# Shaping a minibinder against a GIY-YIG nuclease

The target is a GIY-YIG nuclease family protein from Burkholderiales.

Target sequence: MNDTRHLTKAYKASAPPMGVYAIRNRINQRYFLGASLNLDAAQNRHRFELGMRGHRSAALQRDWLAHGAEAFEFEVVDMVRPRSEPGIDYQAELDALLELWSAEFALRGGHAYRLGVEP

Starting binder: QRRYLTDEERREFLERMRQRMIKEIPQLEEELKRGSPEGSKEIRADLRAARKILAAAEALLKRQ

The 64-residue binder lays its N-terminal loop along the target's Val76–Arg81 stretch, with Arg2 reaching target Asp40. Its first two helices rest on the target helix bearing Leu100 and Glu104. None of these binders was made or assayed; structures and binding effects alike are predictions.

Each step mutates the parent, the best binder so far, which stays in place unless a variant outranks it.

## The N-terminal loop and its neighboring helices

Problem: What does R2F/Y4L/R16K/I53W do to the starting binder?

Solution: Computed binding goes down sharply. In the binder's loop, Phe2 cannot keep arginine's salt bridge to target Asp40, and Leu4 retains only target Met79 from tyrosine's broad contact. Bulky Trp53 gains contacts but may displace binder Met17, which leaves target Ala103 and Leu107.

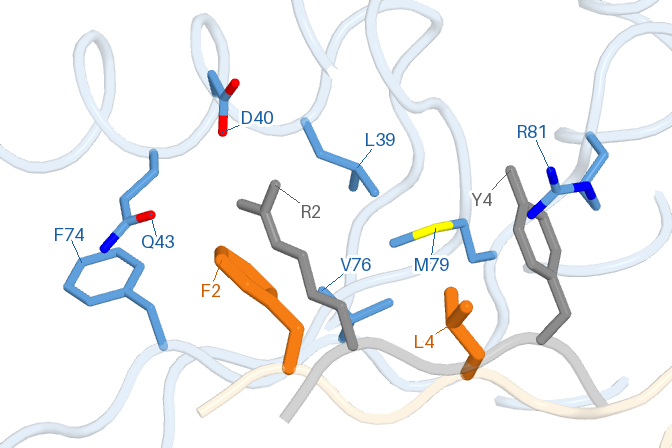
R2F and Y4L near target Asp40, Val76 and Met79, with old side chains gray, new ones orange and target residues blue. Only one of the repeated predictions is pictured each time, with dashes for its possible hydrogen bonds; the text follows the consensus of the predictions, so the two can differ.

Problem: How does R3I/L5N/R16W/A57Y fare?

Solution: It ranks far worse, and no reliable binding arrangement emerges. In the parent, Leu5 lies against target Asp78, Arg16 pairs with target Glu104, and Ala57 meets target Leu100. Tyrosine may overfill that last spot, but the cause is uncertain.

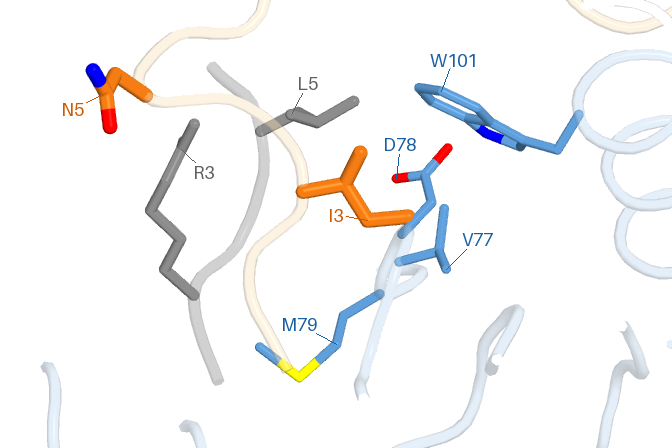
R3I and L5N, overlaid on the parent's pose, near target Asp78 and Met79.

Problem: What follows from E24V/I53V?

Solution: The calculation favors it, making it the new parent. Position 24 has no lasting target contact either way. On helix 2, Val53 keeps target Ala103 and adds Leu100, suggesting that a compact hydrophobic side chain settles well here.

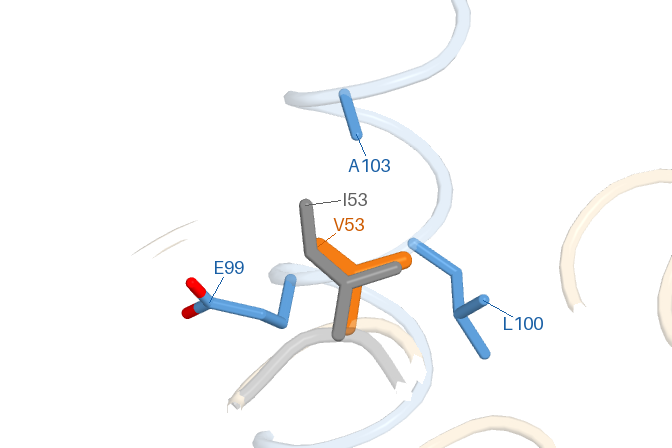
I53V beside target Leu100 and Ala103.

## The two helices and the target's Leu100 face

Problem: Where does L5Y/R10V/M17W rank?

Solution: It comes out far behind in the prediction. Tyr5 and Trp17 each add a hydrogen bond, to the target's Val77 backbone and Glu104 respectively. However, Val10 on helix 1 gives up arginine's salt bridge to target Asp78 and its contacts with Met79 and Leu97, plausibly outweighing those gains.

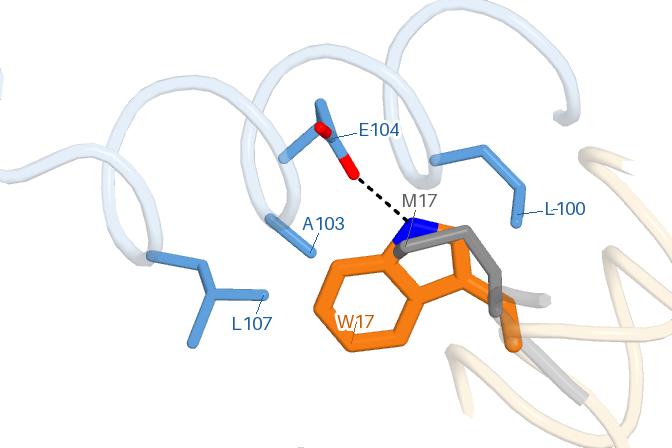
M17W among target Leu100, Ala103, Glu104 and Leu107.

Problem: What is the effect of L5M/A56I/R63A?

Solution: Computed binding goes up, and all three mutations carry forward. Flexible Met5 trades target Asp78 for packing against Trp101 and a backbone hydrogen bond to Arg81. Ile56 extends alanine's contact with target Ala96 and Leu100 to Glu99, while Arg63 had only grazed the target. Fuller nonpolar packing may explain the gain.

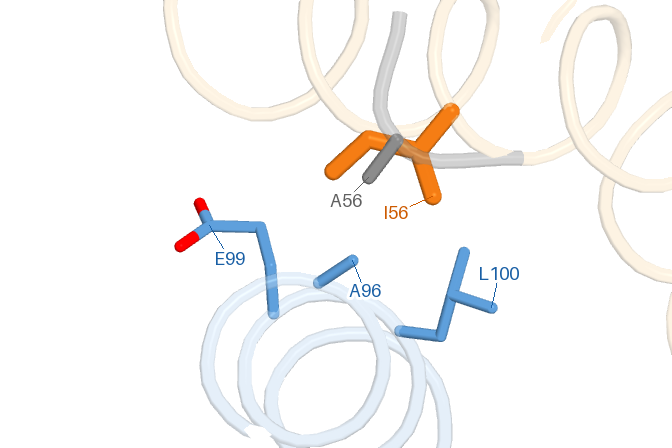
A56I against target Ala96, Glu99 and Leu100.

Problem: How does the calculation treat R10K/M17T/A49I/V53E?

Solution: It is strongly disfavored. Lys10 still pairs with target Asp78, but short Thr17 loses target Ala103 and Glu104. Glu53 brings a negative charge against the target's nonpolar Leu100, near acidic Glu99, which is probably costly. Position 49 remains out of contact.

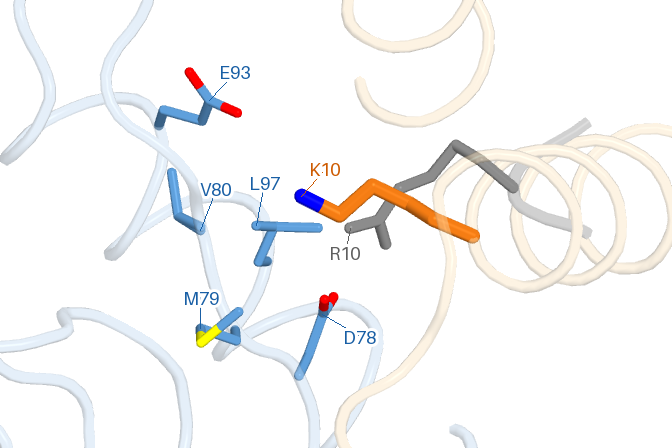
R10K near target Asp78 and Met79.

Problem: What happens with R20A/I56V?

Solution: The ranking holds about level, so the parent stays. Ala20 drops the salt bridge to target Glu104, and Val56 loses target Glu99 while keeping Ala96 and Leu100. Either these contacts matter little, or binder Met17 compensates by regaining target Leu100.

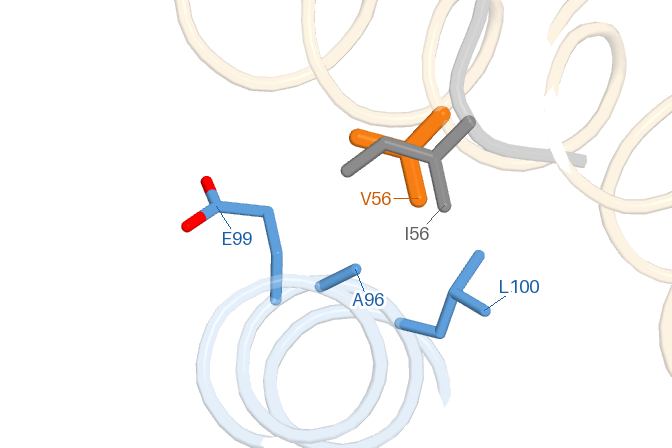
I56V beside target Ala96, Glu99 and Leu100.

Problem: And with R16H/R20A/E38R/L60M?

Solution: This variant comes out ahead in the prediction and becomes the parent. His16 hydrogen-bonds to target Glu104, where Arg16 no longer held a contact, perhaps replacing Arg20's salt bridge. Met60 settles against target Leu97, which leucine only brushed, and binder Met21 reaches target Leu107. Arg38 makes no lasting contact, and no single mutation can be credited.

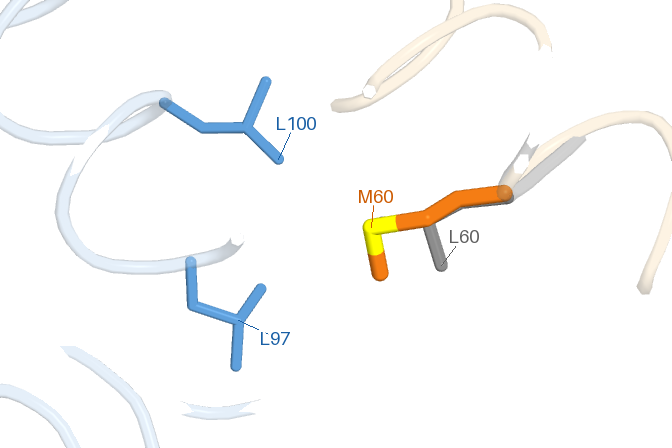
L60M near target Leu97 and Leu100.

## The loop and helix 1, from Asp40 to Trp101

Problem: How does R2H/F13V/V24L compare with this parent?

Solution: It ranks worse. His2 keeps target Val76 and Met79 but, being shorter and mostly neutral, loses the Asp40 salt bridge. On helix 1, Phe13 spanned target Leu100, Trp101 and Glu104; valine reaches only Trp101. Either loss could matter.

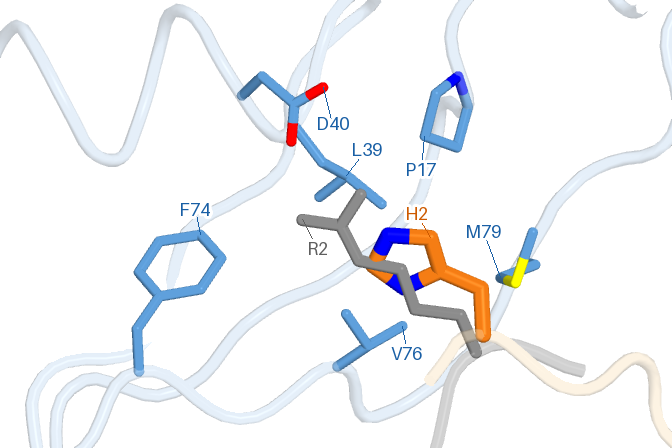
R2H near target Asp40, Val76 and Met79.

Problem: What does Y4W/F13I/H16N bring?

Solution: Computed binding falls steeply. Trp4 adds target Pro82 to tyrosine's contacts, yet neighboring Met5 loses its backbone hydrogen bond. Ile13 touches only target Trp101, and Asn16 lets go of target Glu104. A larger ring in the loop apparently cannot offset these losses.

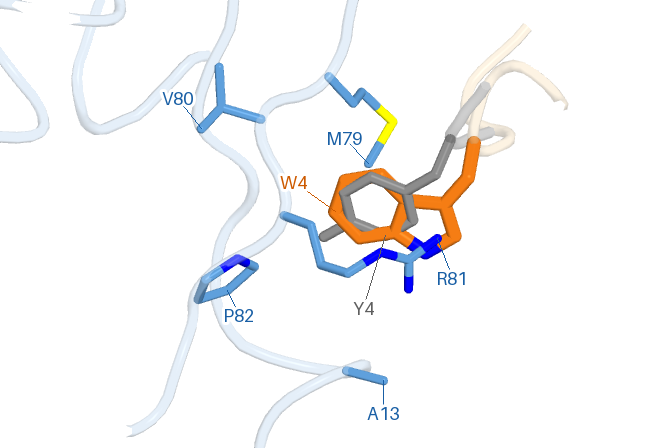
Y4W along target Met79, Val80, Arg81 and Pro82.

Problem: Which way does R3Y/R10K/F13R move the prediction?

Solution: The variant ranks much worse. Arg13 takes over the salt bridge to target Asp78, leaving Lys10 without a steady partner, and abandons target Leu100 and Glu104. A charged chain is probably a poor substitute for a ring on this largely nonpolar patch. Position 3 still just skims target Met79.

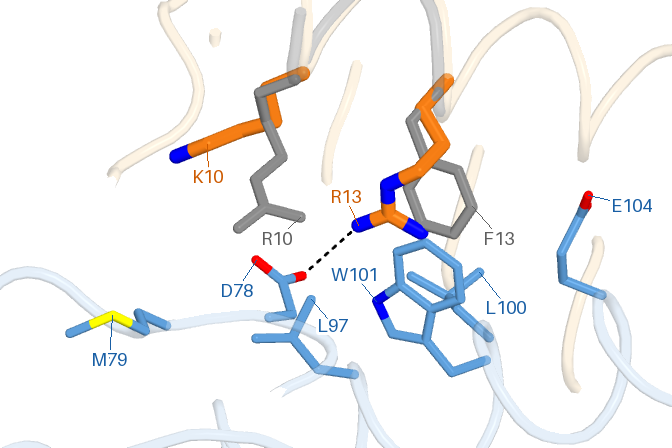
F13R and R10K near target Asp78, Leu100 and Trp101.

Problem: What about R2D/F13S/V24P?

Solution: The calculation disfavors it. Asp2 replaces a charge that complements target Asp40 with one expected to repel it, and keeps only Val76. Small, polar Ser13 loses all of phenylalanine's packing, while Pro24 may disturb helix 1.

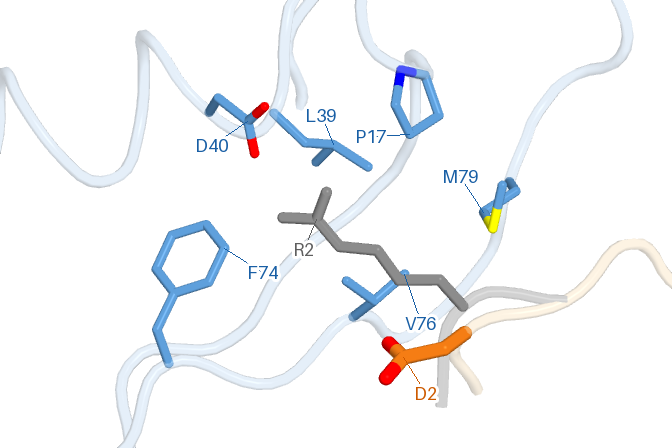
R2D near target Asp40, Val76 and Met79.

## Across both helices and back to the loop

Problem: How does M17I/I43V/A50S perform?

Solution: Computed binding is essentially unchanged, and the parent remains. Met17 lay across target Leu100, Ala103, Glu104 and Leu107; Ile17 keeps only Glu104. Binder Ala20 now meets target Leu107, perhaps compensating. Positions 43 and 50 stay clear of the target.

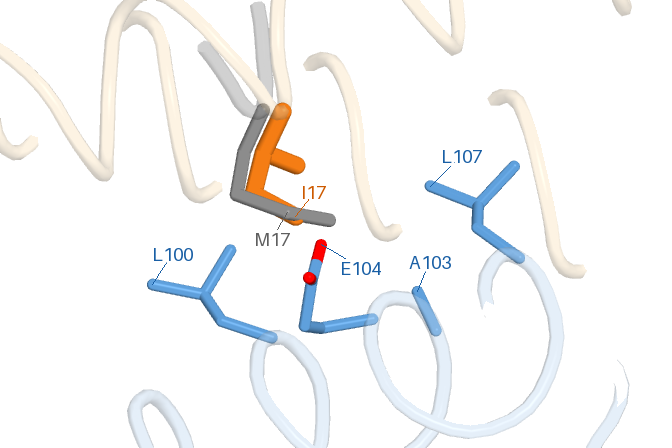
M17I near target Leu100, Glu104 and Leu107.

Problem: Where does Q1S/E8P/M17I/K62A land?

Solution: It roughly ties with the parent and is not adopted. Ile17 again keeps only target Glu104, with binder Ala20 covering target Leu107. Ser1 grazes target Val76, and positions 8 and 62 lie outside the interface, which may explain the tolerance.

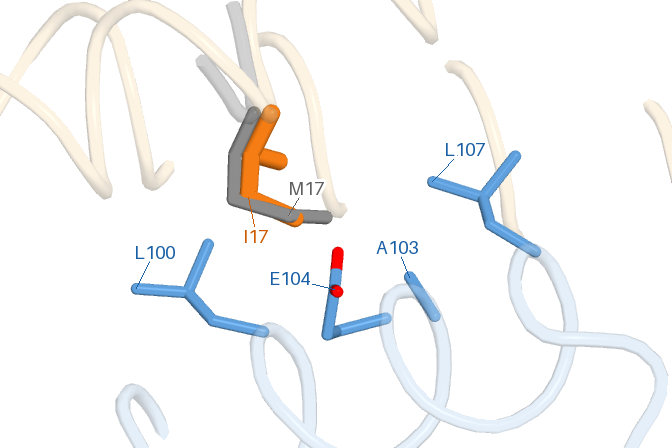
M17I beside target Ala103, Glu104 and Leu107.

Problem: What results from Y4L/R10Y/H16M/K52F?

Solution: It falls far behind, with the prediction unable to place the binder convincingly. The mutations remove the Tyr4 ring and the polar groups that paired with target Asp78, Glu104 and Glu99. Nonpolar or aromatic replacements probably serve those acids poorly.

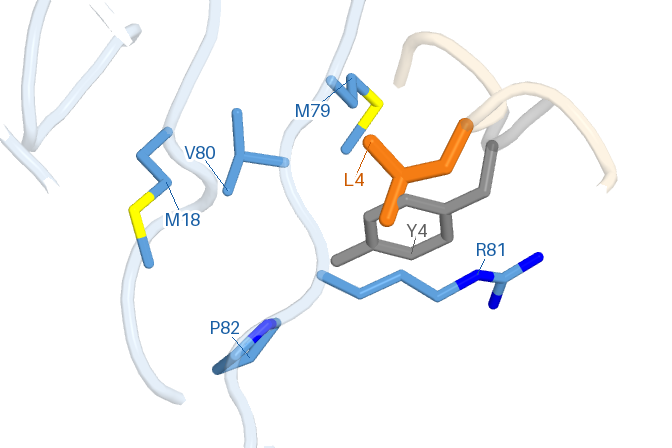
Y4L, superimposed on the parent's pose, near target Met79, Val80 and Arg81.

Problem: How is Q1S/M17I/I56Y ranked?

Solution: The calculation finds little difference, so the parent stands. Ile17 touches target Leu100 and Glu104. Tyr56 covers target Ala96, Glu99 and Leu100 just as isoleucine did, suggesting that this position has room for side chains of varied size.

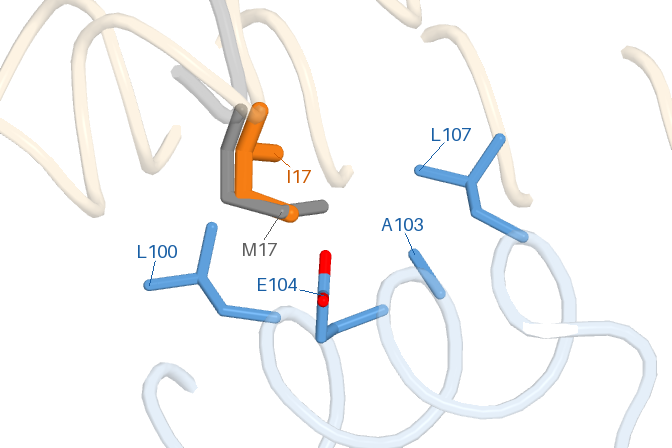
M17I near target Leu100 and Glu104.

Problem: What does F13L/V53I/A57E change?

Solution: Computed binding goes down. Leu13 keeps only target Trp101, so even a sizeable aliphatic side chain seems unable to match the ring. Ile53 and Glu57 both contact target Leu100, the latter setting a charge against a nonpolar surface, while binder Met17 loses target Ala103 and Leu107.

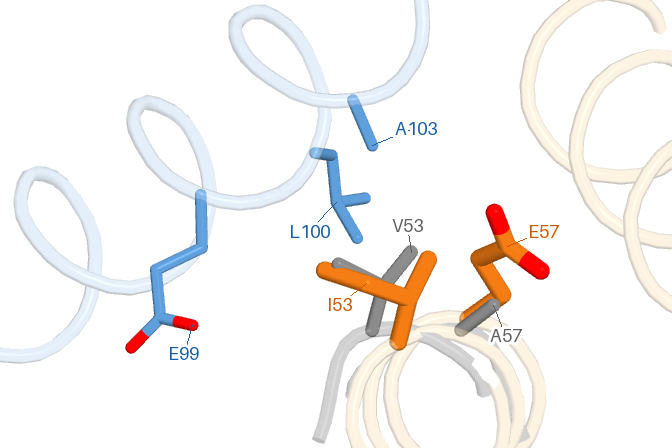
V53I and A57E near target Glu99, Leu100 and Ala103.

Problem: How does Y4M/L14Y/K52Y come out?

Solution: It is heavily disfavored and yields no dependable complex. Met4 lacks the ring that covered target Met79 through Arg81, and Tyr52 cannot form lysine's salt bridge to target Glu99. Tyr14 adds bulk where leucine only brushed target Leu100. Their separate effects are unknown.

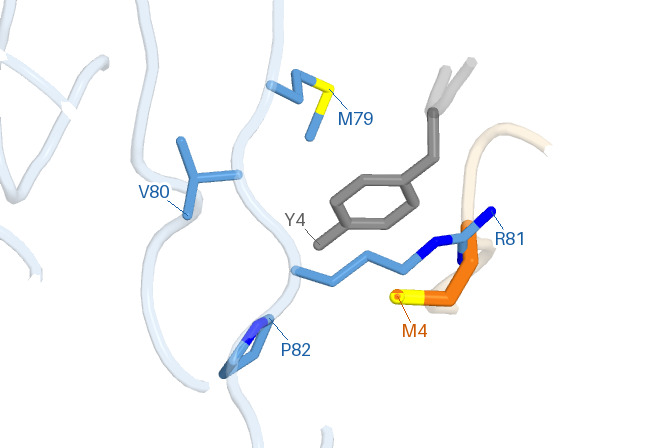
Y4M, placed on the parent's pose, near target Met79, Val80 and Arg81.

## The whole interface

The best design combines E24V/I53V, L5M/A56I/R63A and R16H/R20A/E38R/L60M. It ranks far better than the start, with a confidently predicted interface.

Final binder: QRRYMTDEERREFLEHMRQAMIKVIPQLEEELKRGSPRGSKEIRADLRAARKVLAIAEAMLKAQ

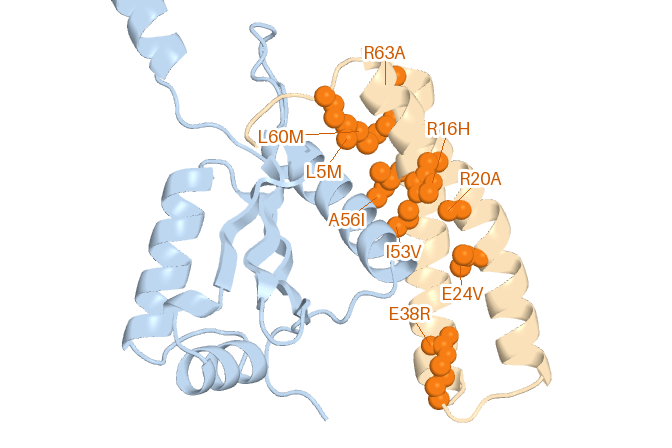
The final complex, with the target pale blue, the binder pale orange and side chains that differ from the start as orange spheres.

## What the target wants

Because mutations came in groups, these preferences are inferred. The predictions favor a nonpolar center. Binder Phe13 spans target Leu100 and Trp101, with Met5 also on Trp101, compact Val53 on Ala103 and Met60 on Leu97. The binder's Tyr4 ring covers target Met79 through Arg81. Binder position 17 accepts methionine or isoleucine, and position 56 accepts isoleucine, valine or tyrosine.

Around this center, the predictions favor partners for the target's acids: binder Arg2 for Asp40, Arg10 for Asp78, Lys52 for Glu99 and hydrogen-bonding His16 for Glu104. Binder Arg20 appears dispensable.

Every variant replacing binder Arg2, Tyr4, Arg10, Phe13 or Lys52 ranks worse, even with lysine at 10 or tryptophan at 4. The predictions also argue, more tentatively, against tryptophan or glutamate at 53 and tyrosine or glutamate at 57, where the binder sits close to the target's Leu100.